Ribonuclease HI, here from Sphingomonadaceae, is an enzyme that cleaves the RNA strand of RNA–DNA hybrids. The site in this study comprised an exposed helix, the edge strand beside it and several nearby arginines, and the binder was a nanobody of 119 residues. All structures and binding outcomes described here were computed predictions, not measurements.

Target sequence: MSSVPLKLFFDGGCRPNPGRIEIGVVVRGVTHILDDCGHGTNSDAEWLAAIHALRVARELGAVSVDLRGDSALVVGQARGTARCRSAELRAHRDAFQTLAATFETVKIRHVGRSHNLAGIALARLHPR

Starting nanobody, numbered sequentially rather than by an antibody scheme: QVQLQESGGGLVQAGGSLRLSCAASGSLFSIVLMGWYRQAPGKLRELVAAITSDGDITYADSVKGRFTISRDNAKNTVYLQMNSLKAEDTAVYYCNANLQQGETLRAYWGQGTQVTVSS

Predicted complex (target, then binder):
Amino acid sequence: MSSVPLKLFFDGGCRPNPGRIEIGVVVRGVTHILDDCGHGTNSDAEWLAAIHALRVARELGAVSVDLRGDSALVVGQARGTARCRSAELRAHRDAFQTLAATFETVKIRHVGRSHNLAGIALARLHPR
Amino acid sequence: QVQLQESGGGLVQAGGSLRLSCAASGSLFSIVLMGWYRQAPGKLRELVAAITSDGDITYADSVKGRFTISRDNAKNTVYLQMNSLKAEDTAVYYCNANLQQGETLRAYWGQGTQVTVSS
Repeated sequence: MSSVPLKLFFDGGCRPNPGRIEIGVVVRGVTHILDDCGHGTNSDAEWLAAIHALRVARELGAVSVDLRGDSALVVGQARGTARCRSAELRAHRDAFQTLAATFETVKIRHVGRSHNLAGIALARLHPR
Repeated sequence: QVQLQESGGGLVQAGGSLRLSCAASGSLFSIVLMGWYRQAPGKLRELVAAITSDGDITYADSVKGRFTISRDNAKNTVYLQMNSLKAEDTAVYYCNANLQQGETLRAYWGQGTQVTVSS
């Protein structure tokens, strides 16, 4: 079986910030929304979305994944190029890394906000 | 590009102790996390303990207070000290290293070492 990476978009946020966390994952046109993931900051929400994207990918049986998110900070932290300065951020990074180990490869890439399908899907929860 | 060599498994009575070692060799510059996972027959492989390159440690709830992970950076070796062992700790224990090169994280695994806890 080819190990073509499964592409997943992820986004998370809270309104207000801090506040109730919502996250979204989009994979092959299917939207996975969790609209109450506890309380935290936008950074907590983005991290939880990245972690949930890996959980969705595992449920789909993927062996290699290509994650796309629009937080340069979280992408950099996941890659080890940006520091996690708080215990909360380090806990998210560690959870991400331990779950990522169950895949053959995990890519994580930054995309512009207008190209993040998960952010577009989350925005639909709050129509005018 | 990374080889992981485990040692220290075996048979031990409940309440006993074992110390597992995992030495990493090869292209080590990109290691961001090393750790131990275990798999019992018929179960999924689960995290036991992990340590990041900057020293943060994670334990599974089932082993907190009984197991200690540590690292010797000079030897590129991680250790798992397992105390107060229980029958439910019986499993194959695998060393893991996560390597980050650019956008890609790759997981490497050792061959596994059997830990059997008898009552």

In the starting model, the nanobody's CDR2 residues D54 and D56 faced target R90, R93 and D94. Its CDR1 and framework met the helix around target Q97, T98 and A101, while CDR3 ran along the strand at target V106 and I108. Every change below was made in the nanobody.

The first step combined E103→Y and R106→H in CDR3, and the predicted loss was large. Binder E103 had formed salt bridges with target R79 and R109 and a backbone hydrogen bond with target I108, whereas binder R106 had only grazed the target. Tyrosine cannot supply that negative charge, a plausible cause, although the variant could not be placed reliably. The starting design remained the running best.

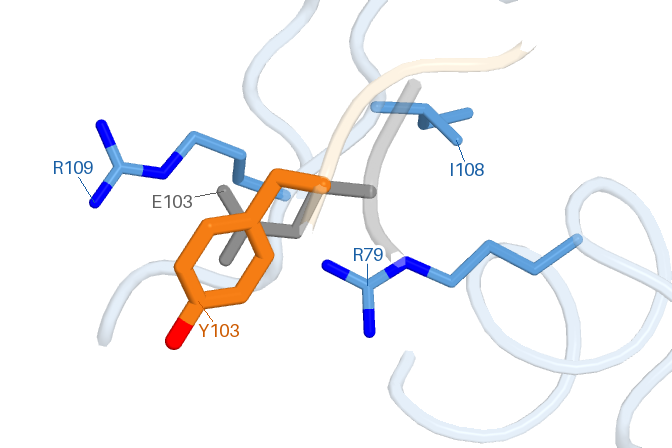
E103→Y is shown near target R79, I108 and R109, with the old side chain gray, the new one orange and target residues blue. Here and below, any dashes link polar atoms that lie close in one sampled model; the discussion ignores those that don't recur across predictions.

Next came L33→N in CDR1, T52→A in CDR2 and L105→G in CDR3, which together scored far above the starting design. Binder N33 lay against target Q97 as the leucine had, and binder position 52 stayed at the fringe of target R93 and D94. Glycine at binder position 105 gave up the leucine's packing against target Q97 and V106 but kept the backbone hydrogen bond to V106. These contacts did not explain the gain. All three changes were carried forward in the new running best.

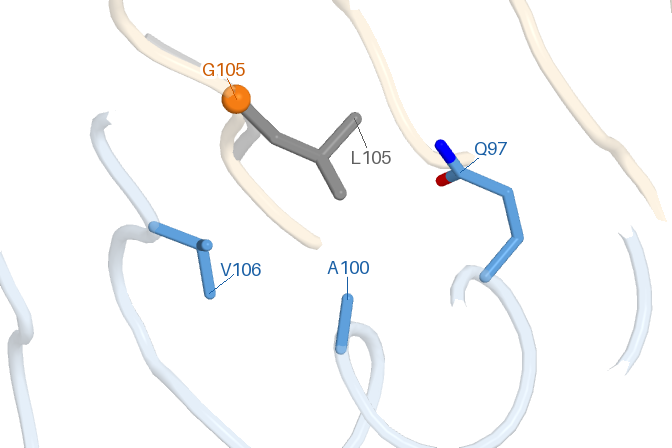
L105→G is shown with target Q97, A100 and V106.

With V32→S, D54→E and G102→W, the modelled interface deteriorated sharply, leaving no dependable pose. Binder V32 and G102 had both skirted target R79, and binder D54 had paired with target R93. The longer glutamate may have misplaced its charge, or tryptophan may have crowded the CDR3 loop. The changes were discarded.

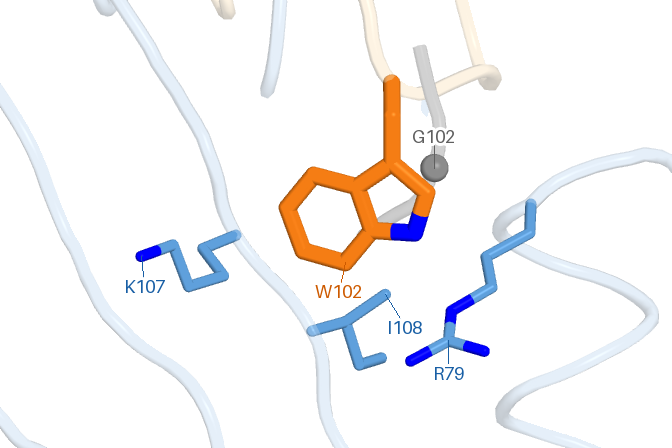
G102→W is shown near target R79, K107 and I108, with the variant laid onto the earlier pose.

The fourth step made N33→L, D56→S and G105→L, and its predicted effect was neutral. The restored leucines contacted target Q97 and T98 from binder position 33, and target Q97 and V106 from position 105, while binder Y37 lost its packing against target T98. Binder S56 traded the aspartate's salt bridge with target R90 for a hydrogen bond to target D94, removing a close pair of like charges. Benefits and costs may have cancelled, and the running best stood.

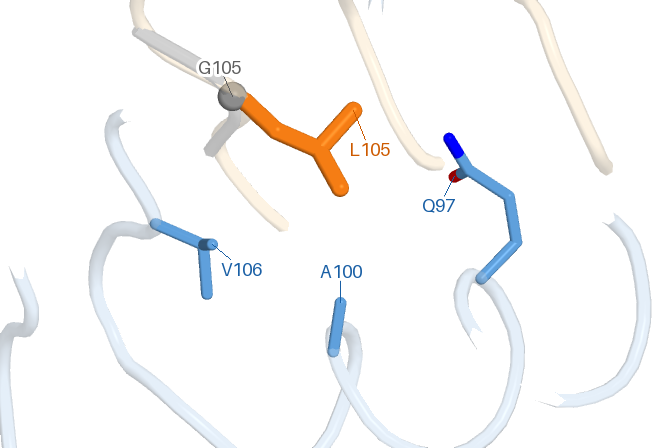
G105→L is shown with target Q97, A100 and V106.

D56→R, N98→T and R106→E were expected to reduce affinity greatly. Arginine at binder position 56 could complement target D94, but it would also sit near target R90 and R93. Threonine was perhaps too short to copy the hydrogen bonds from binder N98 to target Q97, and binder R106 had rested against target T105. No credible complex emerged to distinguish these possibilities, and the set was dropped.

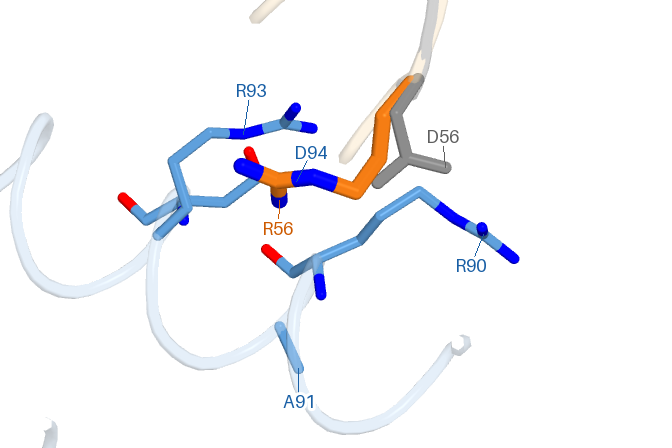
D56→R is shown near target R90, A91, R93 and D94, with the variant laid onto the earlier pose.

The pair N98→Q and E103→K scored far below the running best and was not kept. Its placement was uncertain, but lysine would bring a positive charge to target R79 and R109, where the glutamate had made salt bridges. Glutamine also lengthened the amide side chain that had bonded to target Q97, and either change could have contributed.

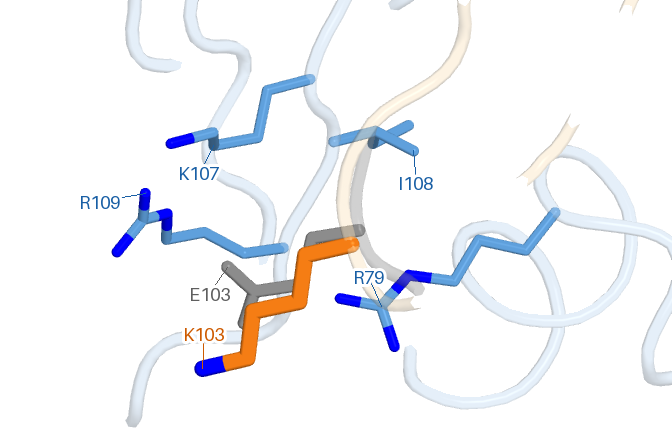
E103→K is shown with target R79, K107, I108 and R109.

In the seventh step, V32→S, N96→Y and R106→K brought a heavy predicted loss and were set aside. Binder V32 and N96 had made only marginal contacts, the latter with target A101, and lysine preserved the charge of the arginine beside target T105. Those contacts offered little explanation for the lack of a stable pose, though tyrosine may have been too bulky at the base of CDR3.

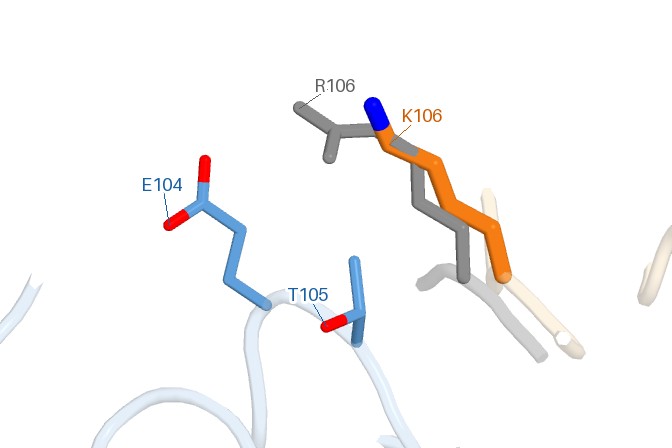
R106→K is shown with target E104 and T105.

For D54→N, D56→L and G105→A, the predicted effect was strongly negative, and the binder could not be located with confidence. The first two changes removed both CDR2 charges that had paired with target R93 and R90. Alanine's size alone seemed an unlikely cause, since leucine had fitted at binder position 105. The running best was unchanged.

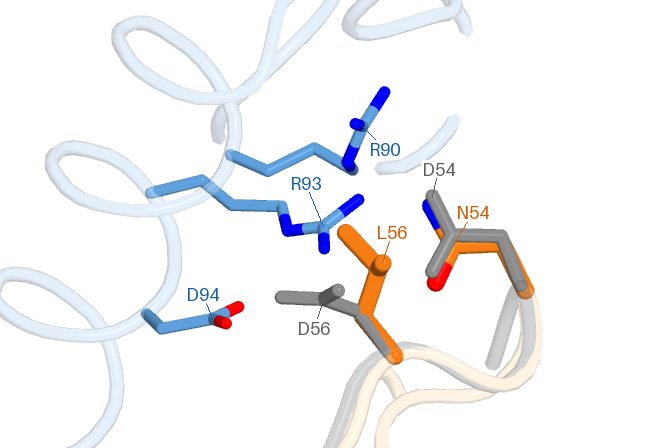
D56→L and D54→N are shown near target R90, R93 and D94, with the variant laid onto the earlier pose.

The ninth step joined D56→S with N98→L, and the modelled interface improved. Binder S56 again hydrogen-bonded to target D94 in place of the aspartate's mixed attraction and repulsion. Binder L98 gave up the asparagine's hydrogen bonds and nestled against target Q97 and A101, while binder N33 now bonded to Q97 and binder N96 to the backbone of A101. Binder Y37 moved its packing from target T98 to T102, and binder W109 lost contact with A101. Leucine may have suited the small nonpolar patch while its neighbors took over the polar bonds, but neither change was tested alone. Both entered the running best.

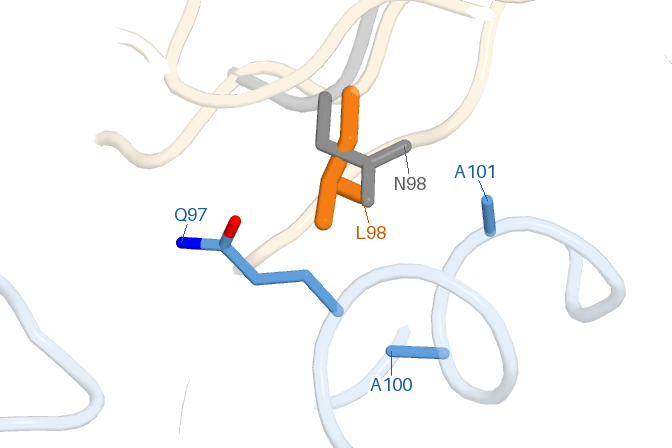
N98→L is shown with target Q97, A100 and A101.

S56→D, L98→G and E103→R then produced a large predicted loss, with no trustworthy pose. Together they put an acid back beside target D94, removed the side chain lying on target Q97 and A101, and set an arginine against target R79 and R109. Any of these could have hurt, and none was retained.

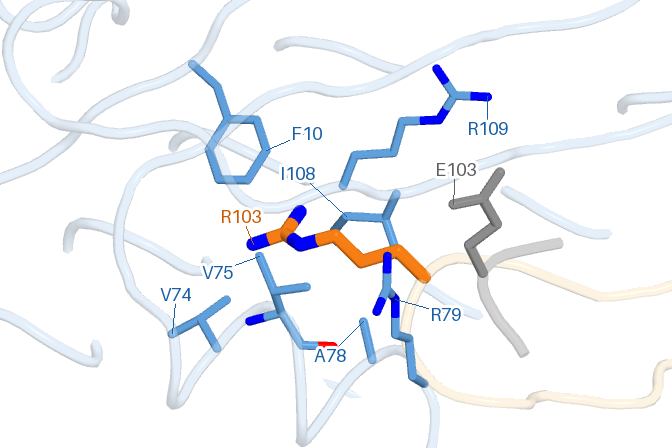
E103→R is shown near target R79, I108 and R109 and their neighbors, with the variant laid onto the earlier pose.

A variant carrying D54→V and G105→D scored far below the running best. Valine merely brushed target R93, so the salt bridge was gone. Binder D105 kept the backbone bond to target V106 but brought a charge to a spot where leucine had once packed. Binder N33 lost target Q97, and binder E103 lost its backbone bond to target I108. New contacts with target A78, R79 and A100 apparently did not compensate, and the variant was dropped.

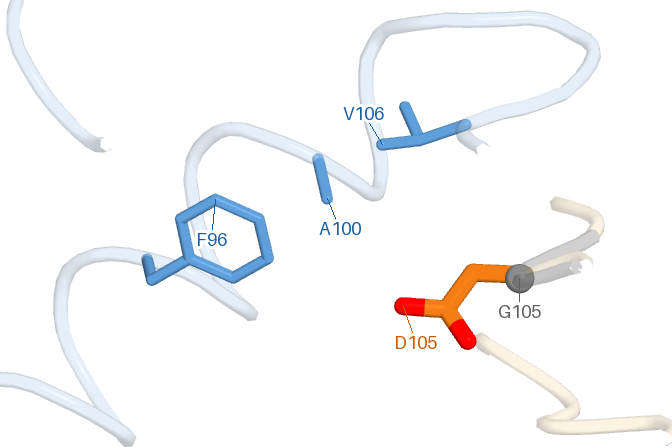
G105→D is shown with target F96, A100 and V106.

After D54→S, N96→P and R106→N, the modelled interface deteriorated severely and the nanobody shifted position. Binder S54 lay loosely near target D94 instead of pairing with target R93. Binder P96 and N106 made no consistent contact, where their predecessors had engaged target A101 and T105. New contacts appeared, including binder L44 with target R58, but the bonds from binder S56 to target D94 and binder E103 to target I108 disappeared. Losing several anchors probably let the binder slide, and the running best stayed.

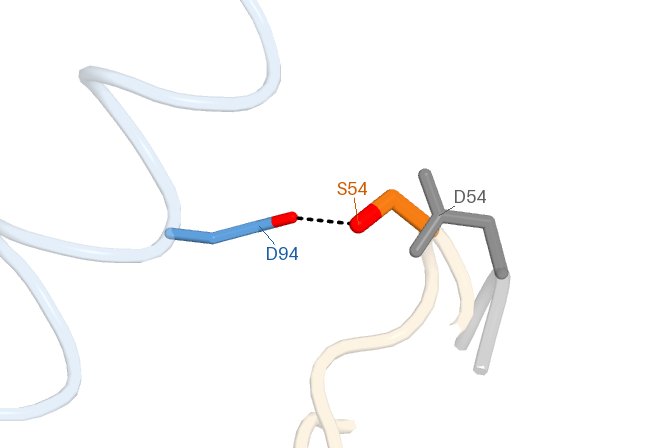
D54→S is shown near target D94, with the old binder laid onto the new pose.

The thirteenth step, N33→L with L98→N, was expected to reduce affinity substantially. Binder L33 touched target Q97 and T98 without a hydrogen bond, and binder N98 recovered its bonds to Q97. However, binder N96 lost its bond to target A101, and binder A107 lost its backbone pairing with target E104. The same two residue types thus seemed to work better with the amide at binder position 33 and the leucine at 98, and that arrangement was kept.

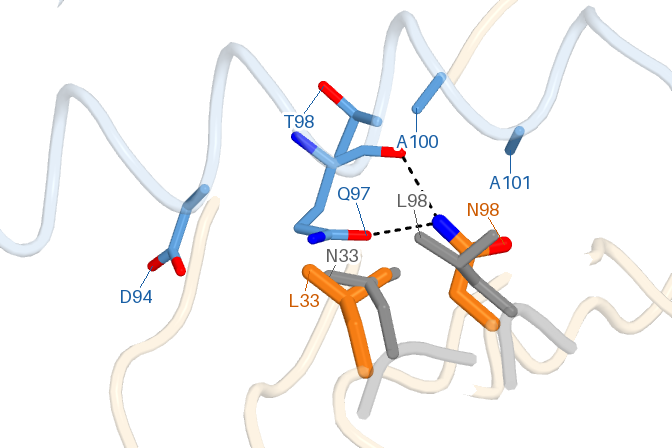
L98→N and N33→L are shown with target D94, Q97, T98, A100 and A101.

S56→A together with L98→M gave a steep predicted loss. Alanine could not hydrogen-bond to target D94, although binder T58 took up such a bond. Methionine lay against target A100 and A101 rather than Q97, and binder N33 also lost Q97. The loosened hold on that glutamine may have mattered, and both changes were discarded.

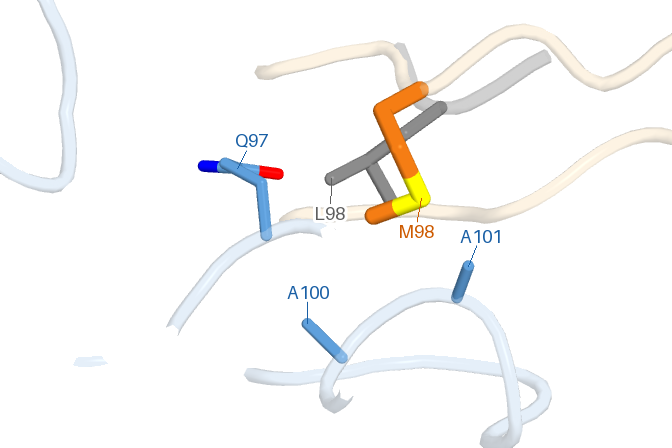
L98→M is shown with target Q97, A100 and A101.

The predicted effect of N96→Y and E103→Q was strongly negative, and no well-defined complex formed in the model. Glutamine kept the glutamate's shape but lacked its charge for target R79 and R109. Tyrosine replaced the asparagine bonded to target A101 and had appeared in an earlier loss, so charge could not take the blame alone. The running best held.

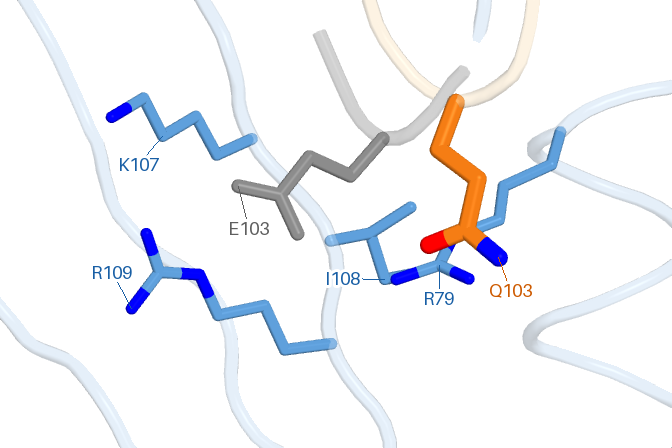
E103→Q is shown near target R79, K107, I108 and R109, with the variant laid onto the earlier pose.

V32→G, S56→K and G102→D scored far below the running best, without a reliable placement. Glycine removed the valine that had contacted target Q97. Lysine replaced the serine bonded to target D94 and may have been repelled by target R90 and R93. Whatever the new aspartate might have offered target R79, the set was not kept.

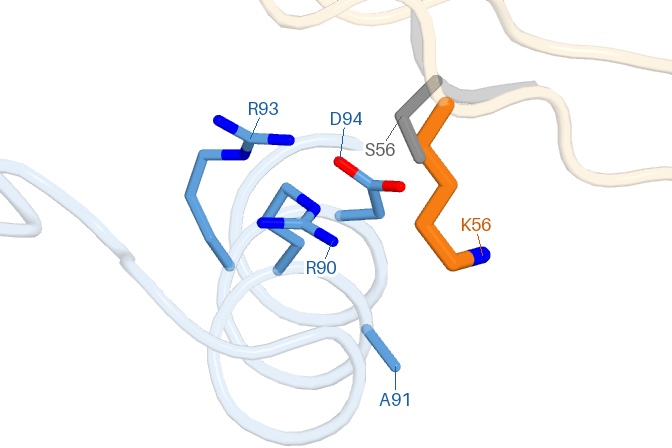
S56→K is shown near target R90, A91, R93 and D94, with the variant laid onto the earlier pose.

The best design overall came from the ninth step and carried L33→N, T52→A, D56→S, N98→L and L105→G. Its interface was modelled with confidence, and it scored far above the starting nanobody.

Final sequence: QVQLQESGGGLVQAGGSLRLSCAASGSLFSIVNMGWYRQAPGKLRELVAAIASDGSITYADSVKGRFTISRDNAKNTVYLQMNSLKAEDTAVYYCNALLQQGETGRAYWGQGTQVTVSS

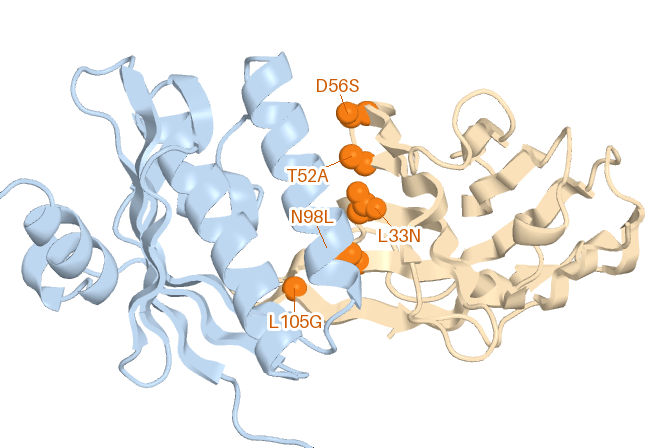
The final complex is shown with the target pale blue, the binder pale orange and the side chains that differ from the start as orange spheres.

Because changes always came in groups, the preferences at single positions remained inferences. The predictions favored an acidic anchor at each end of the site: binder D54 for target R93, and binder E103 for target R79 and R109. Every variant that replaced either suffered a large predicted loss. Near target D94 they favored a small hydrogen-bonding serine at binder position 56, with aspartate tolerated.

On the helix, the favored design surrounded target Q97 and A101 with binder V32, N33, N96 and L98, combining compact nonpolar side chains with amides, while framework Y37 and L47 met target T98. Along the strand it relied on backbone hydrogen bonds from binder E103, G105 and A107 to target I108, V106 and E104, and needed no side chain at binder position 105. The predictions argued against positive charge at binder positions 56 and 103, bulk at 96, an acid at 105, and combinations that loosened the hold on target Q97.